Shaping a minibinder against a glycine cleavage system H protein

The starting design is a 76-residue minibinder that lays two helices against its target, the glycine cleavage system H protein from Lachnospiraceae.

Target sequence: MSERLYSNKHTWVLQDGDYATIGITDFLQEKLGAIMFINLPEVGEKLIVGKQFGDIESKKTVMDLEAPINGDVVEVNDELDDEPDMINEAPYDSWFIKVKIDSIPDDLLNEDEYQKKISQPWMQNH

Starting design: EEEFEELNEEDLTEEQREFRRQRRLYLMLRRLYKRLGAPESAQRRLESNYRRFLEENRDIREELFEMIMNEDEEEQ

Predicted complex (target, then binder):
């Protein structure tokens, strides 16, 4: 199992061979608050970096989920339909989708880079 | 209720406040339809209207999201 990478939009990516799982970070779920709904793509849909692949709804707002990698959706975590609060409880175990990787952009952050980014909130979380 | 304590209403534009009021009404209707057992077709219609409302207000949702991400950071 490789190390997680992070996008500037607070998604994480965990690569395992030709596949990756994707979710949102602990930082983002805490900002969003209690999560009520998640809308995810269907198997066979294509992810394009920077394009919306779904959305997540909390009591505070609804946020669009932007794809952190290019690829094809091969699995969707159906447990989140019934228990979306798992995302608040264990964000790194609560993967959203599994993707057959086409490409991973070179601007994803490693853990240290991501932690530095979120520790400077006035400049880097936009 | 907690949503409004997280965001100061006086810091919001009138459009942002109106969006939050309308969303709250949708959330109340979604809960009410489930609680009263409204027909599935009525629940699907309500969801469709809610999704359209969200799409029509994408820019406002993005503005509110940015405020959420920035406001809580200063308290730490």

Binder arginines pair with D55, E57 and D64 on the target's strands, while the end of helix 2 covers a patch around target F27, L28 and K31. All structures and outcomes here are computed predictions, untested by experiment. Each mutant is built on the current lead, initially the starting design, and compared with it.

The first mutant combines E3P, M69L and E73V. Loop residues E3 and E73 touch target K59 and P121 respectively, and M69 rests against target H10, F27, L28 and K31. Put simply, the binder is predicted to stick about as before, and the changes are dropped. Both loop contacts vanish and leucine keeps only target F27 and K31, so the lost contacts appear dispensable.

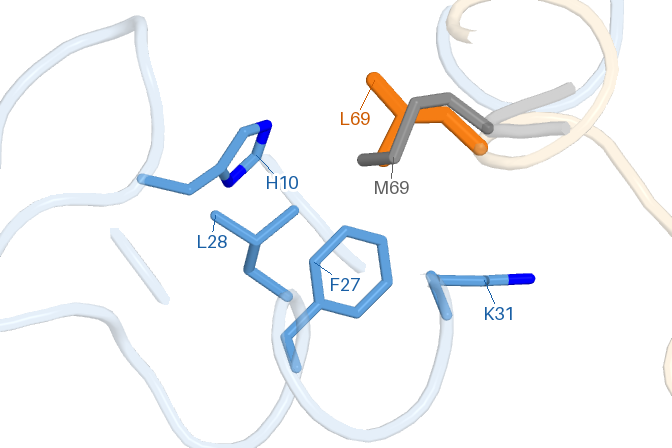
M69L, with the old side chain gray, the new one orange, and target H10, F27, L28 and K31 blue. Dashes in these pictures mark polar contacts in a single prediction; the text follows the consensus of the predictions, so the two can differ.

Next come F65L, E73P and E74D. On helix 2, F65 meets target L28, L32 and M63; in the tail, E73 touches target P121 and E74 has no lasting partner. Following these changes, predicted binding is enhanced, and this mutant becomes the current lead. L65 retains only target M63, and neither tail position holds a contact. A smaller side chain may fit more comfortably, though the three effects cannot be separated.

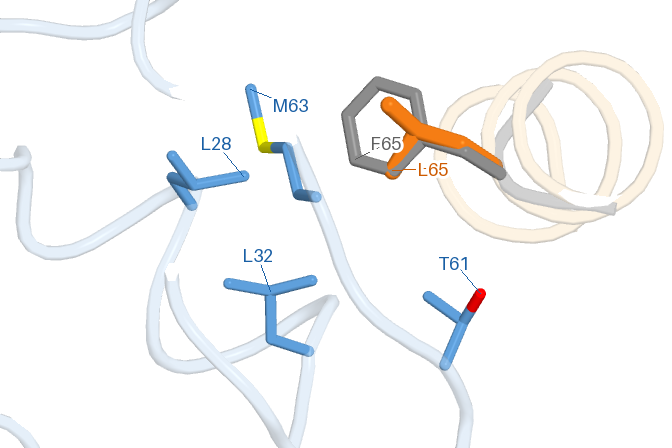
F65L beside target L28, L32, T61 and M63.

R20Q, R61F and M69A alter both helices. R20 grazes target K60, R61 bonds to target D64 and the V62 backbone, and M69 covers the target's F27 patch. The model says these changes greatly weaken the interface, so the lead stands. No reliable placement emerges, plausibly because a polar anchor and a hydrophobic one disappear together.

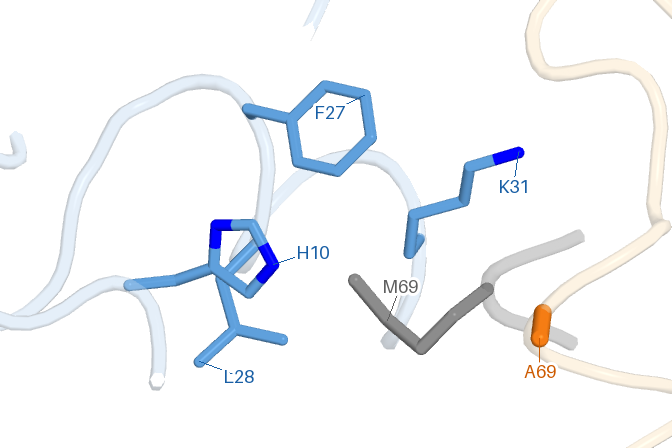
M69A beside target H10, F27, L28 and K31.

R58Q, M69V and N70E lie along helix 2. R58 pairs with target D64, M69 occupies its patch, and N70 brushes target Q124. Under these changes, predicted affinity goes down sharply. The binder shifts, Q58 finds no partner, V69 only skims the patch, E70 grazes target W122, and binder R23 loses its polar bonds. Valine may lack the reach of methionine or leucine, compounding the lost salt bridge.

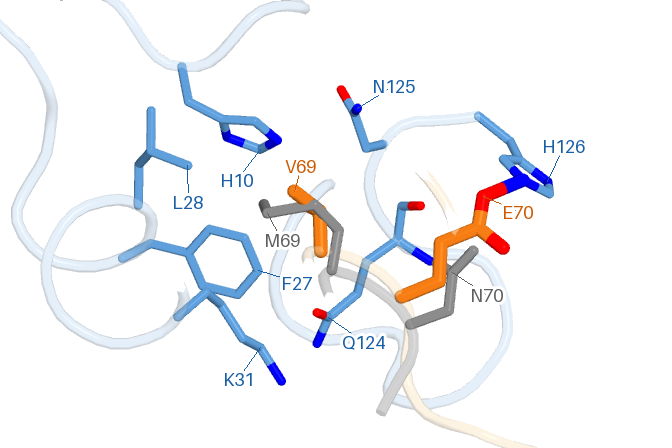
M69V and N70E near target H10, F27, L28, K31 and Q124.

Another mutant carries R23Q, L65F and I68W. From helix 1, R23 binds target E57 and the backbone of S58 and K59; L65 touches target M63, and I68 meets target K31, K60 and T61. In short, this binder is expected to stick far less tightly. It sits differently, with Q23 grazing target V62, F65 on target M63, and W68 on target K60 and T61. The lost arginine network and added bulk may both contribute.

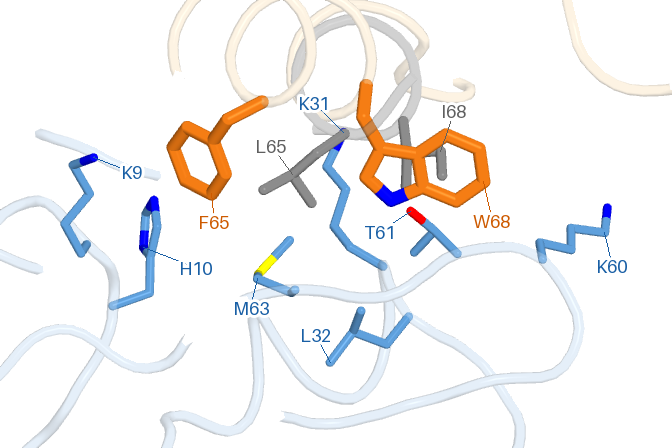
I68W and L65F near target K31, L32, K60, T61 and M63.

Now consider R20E, R30Q and D72L. R20 lightly touches target K60, R30 on helix 1 pairs with target E57, and loop residue D72 has no regular partner. With these changes, modelled binding is reduced. E20 still grazes target K60 and L72 brushes target K31, which probably cannot repay the salt bridge lost at position 30.

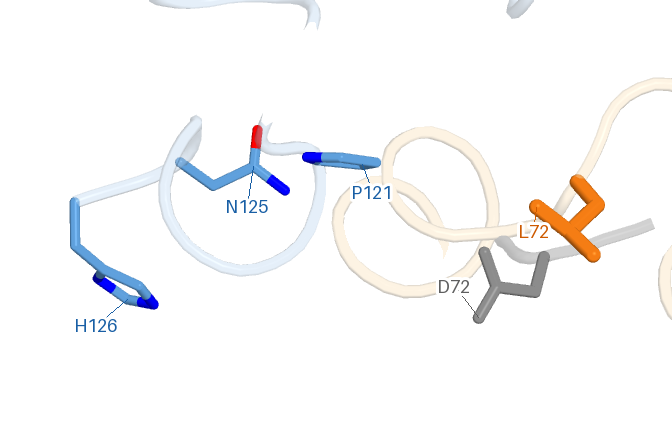
D72L with target P121, N125 and H126.

L27F, E62M and E71R follow. L27 on helix 1 skims target M36 and E57, E62 lies near the like-charged target D64, and E71 makes a backbone hydrogen bond with target K31. The model predicts a weaker interface. F27 of the binder settles on target M36 and M62 removes the repulsion, but R71 loses the hydrogen bond, perhaps outweighing both gains.

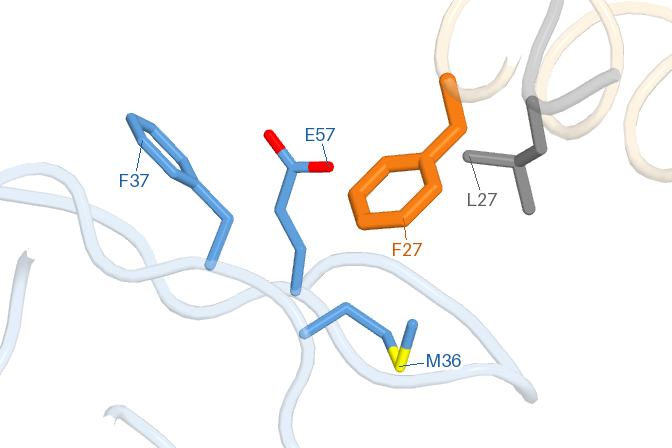
L27F beside target M36, F37 and E57.

R20H, E62K and L65I replace residues beside target K60, D64 and M63 respectively. Under these changes, computed affinity holds roughly steady, and the lead is retained. H20 and I65 keep their predecessors' contacts, while K62 finds no steady partner. Isoleucine seems an adequate substitute for leucine, and the repulsion at position 62 appears unimportant.

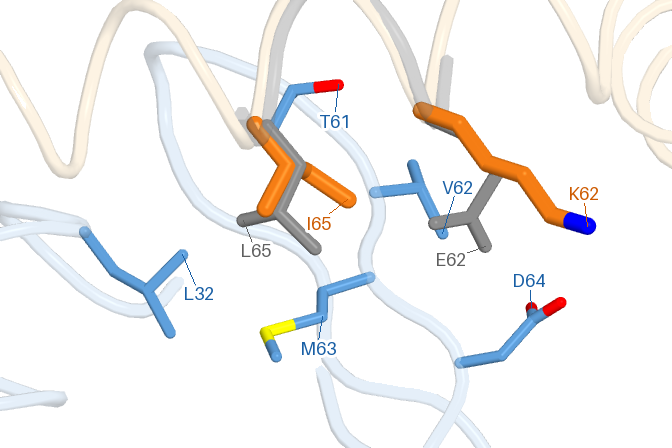
L65I and E62K near target L32, M63 and D64.

In the mutant R30E, R61I and L64V, the original arginines pair with target E57 and D64, and L64 grazes target T61. Put simply, the binder is predicted to stick less tightly. I61 leans on target V62 and V64 skims target K60 and T61, but both salt bridges are gone. A glutamate is probably also unwelcome facing this acidic surface.

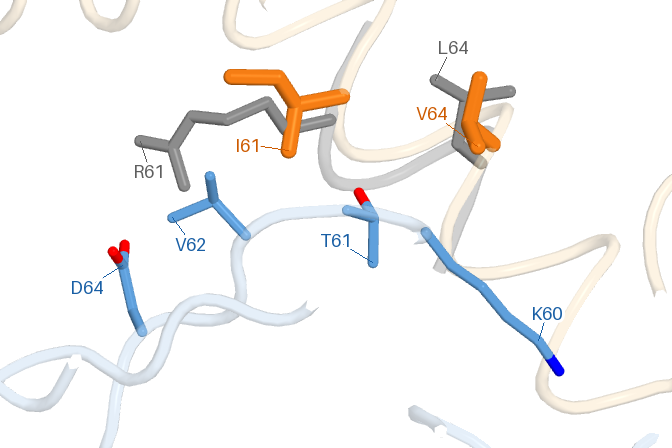
R61I and L64V near target K60, T61, V62 and D64.

R23K, L27I and Y50W surround target E57, which pairs with R23, brushes L27 and accepts a hydrogen bond from Y50 on helix 2. Following these changes, predicted binding is reduced. I27 rests on target M36, W50 keeps the hydrogen bond, and K23 still binds the target backbone. However, binder positions 23 and 51 lose their salt bridges to target E57, suggesting that geometry matters as well as charge.

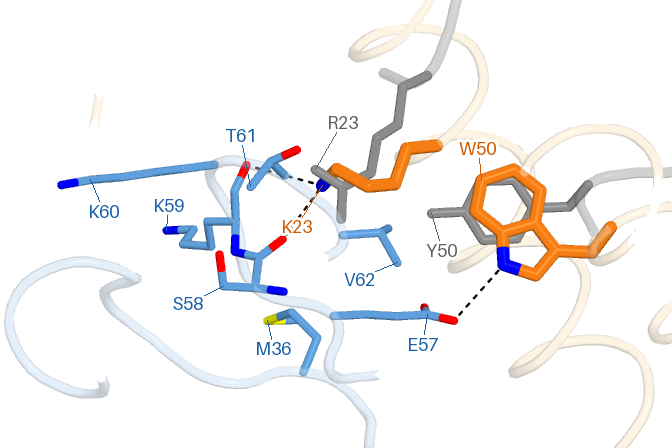
R23K and Y50W near target M36, E57, S58 and K59.

R23Y, R30L and I68H replace two arginines paired with target E57 and an isoleucine lying against target K31, K60 and T61. The model says this weakens the interface severely. It finds no dependable bound arrangement, probably reflecting the loss of charge pairing and nonpolar packing together.

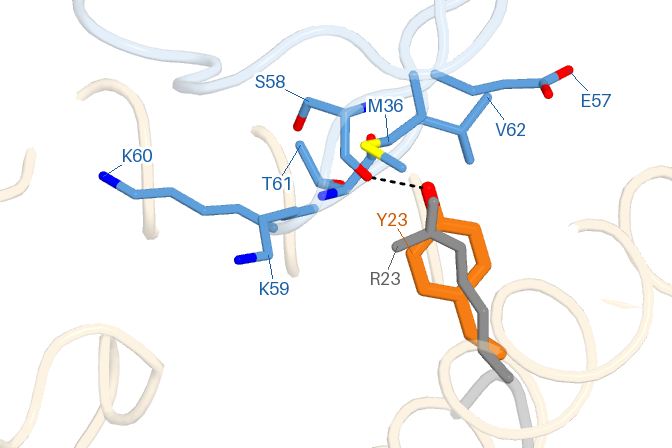
R23Y near target E57, S58, K59 and T61.

The single change E71Q alters the loop residue that makes a backbone hydrogen bond with target K31. Under E71Q, predicted affinity holds about steady, and the lead stays. The bond survives and binder N70 gains one to target N125, so the charge at position 71 seems inessential.

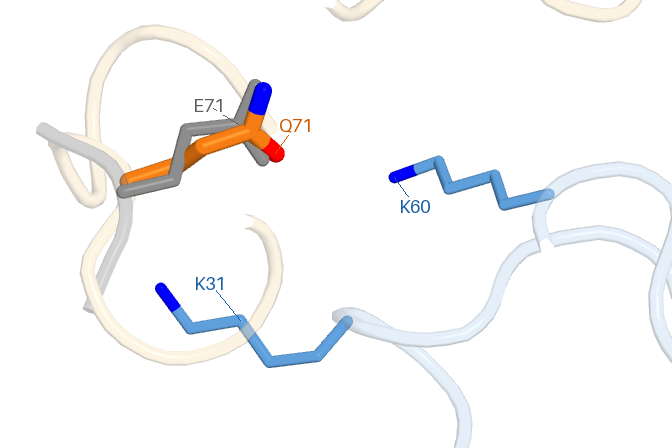
E71Q beside target K31 and K60.

M67I changes a helix 2 residue with no sustained target contact. Put simply, M67I is predicted to make the binder stick more tightly, and this mutant becomes the current lead. I67 has no steady partner either, so contacts do not explain the gain.

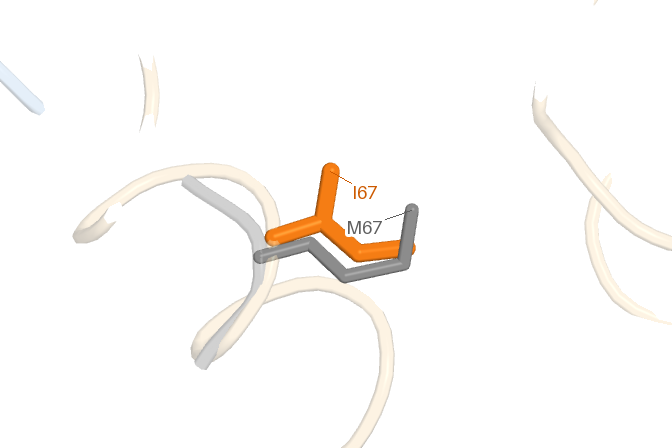
M67I, with no target residue close enough to be drawn.

E5G, R20Y and N70A come next. In the current lead, E5 and R20 both hydrogen-bond with target K60, and N70 brushes target K31 and N125. Following these changes, modelled binding is enhanced, and all three are carried forward. Y20 keeps the bond to the target backbone, G5 only grazes target K59 and K60, A70 loses touch, and binder R51 loses its bridge to target E57. These contacts offer no clear explanation, and no single change can take credit.

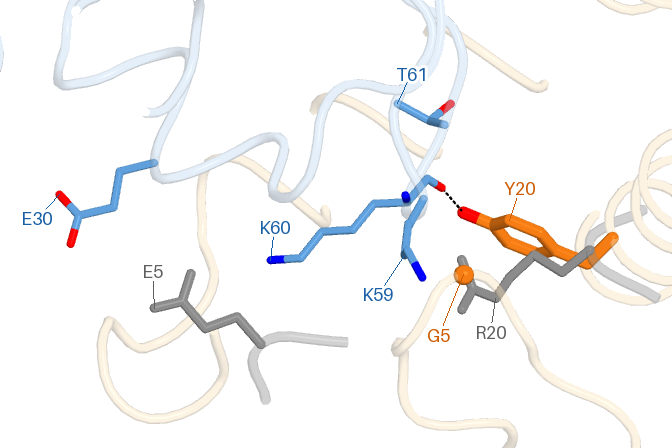
R20Y and E5G near target E30, K59, K60 and T61.

L27M, Y50L and E71A affect three sites: L27 rests on target M36, Y50 bonds to target E57, and E71 engages target K31 and K60. The model predicts a much weaker interface. The binder cannot be placed with confidence. Unlike tyrosine or tryptophan, leucine offers no side-chain hydrogen bond, which may be part of the cause.

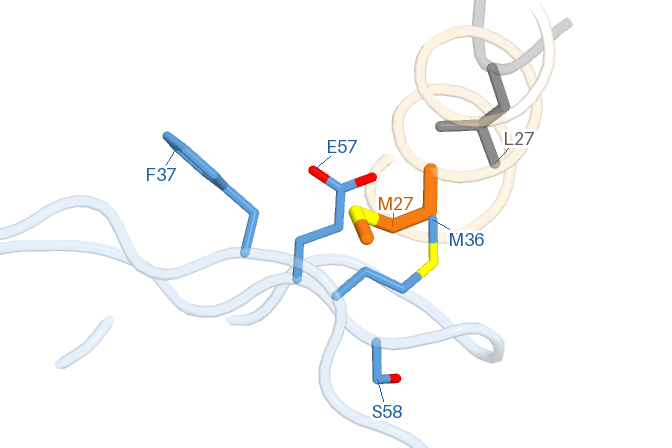
L27M laid onto the earlier design's pose, near target M36, F37, E57 and S58.

Y50K, R58H and L65W run along helix 2, where Y50 bonds to target E57, R58 binds target Q52 and D64, and L65 touches target M63. Under these changes, expected affinity falls steeply. K50 pairs with target D55 and E57 and W65 packs broadly, but H58 has no partner. The binder shifts, losing its R51 bridge to target D55 and some M69 packing, so the new contacts may displace more useful ones.

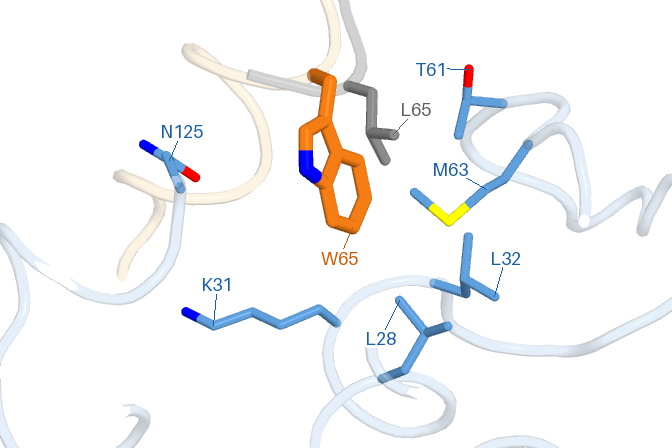
L65W near target L28, L32, T61 and M63.

The best design overall carries E5G, R20Y, F65L, M67I, N70A, E73P and E74D. Its interface is modelled with confidence, and it is predicted to bind far better than the start.

Final design: EEEFGELNEEDLTEEQREFYRQRRLYLMLRRLYKRLGAPESAQRRLESNYRRFLEENRDIREELLEIIMAEDPDEQ

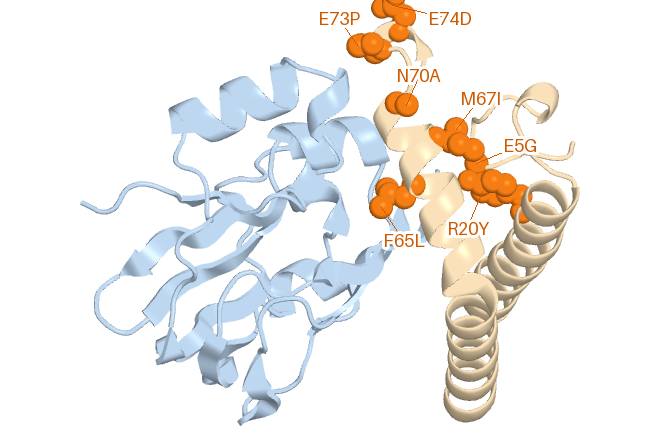
The final complex, with the target pale blue, the binder pale orange, and side chains that differ from the start as orange spheres.

For this target, the predictions favor arginines facing the acidic strands: binder R23 and R30 at target E57, R51 at target D55, and R58 and R61 at target D64, supported by a hydrogen bond from binder Y50. They also favor medium-sized nonpolar side chains, with binder L27 on target M36, L54 on target V62, leucine or isoleucine at 65 on target M63, and I68 and M69 around target K31. Residues without steady contacts can matter too, as M67I shows. Most other evidence comes from combined changes, but it argues against replacing the arginines that pair with the target's acids, removing the hydrogen bond at 50, shrinking 69 to valine or alanine, or placing bulky aromatics at 65 and 68.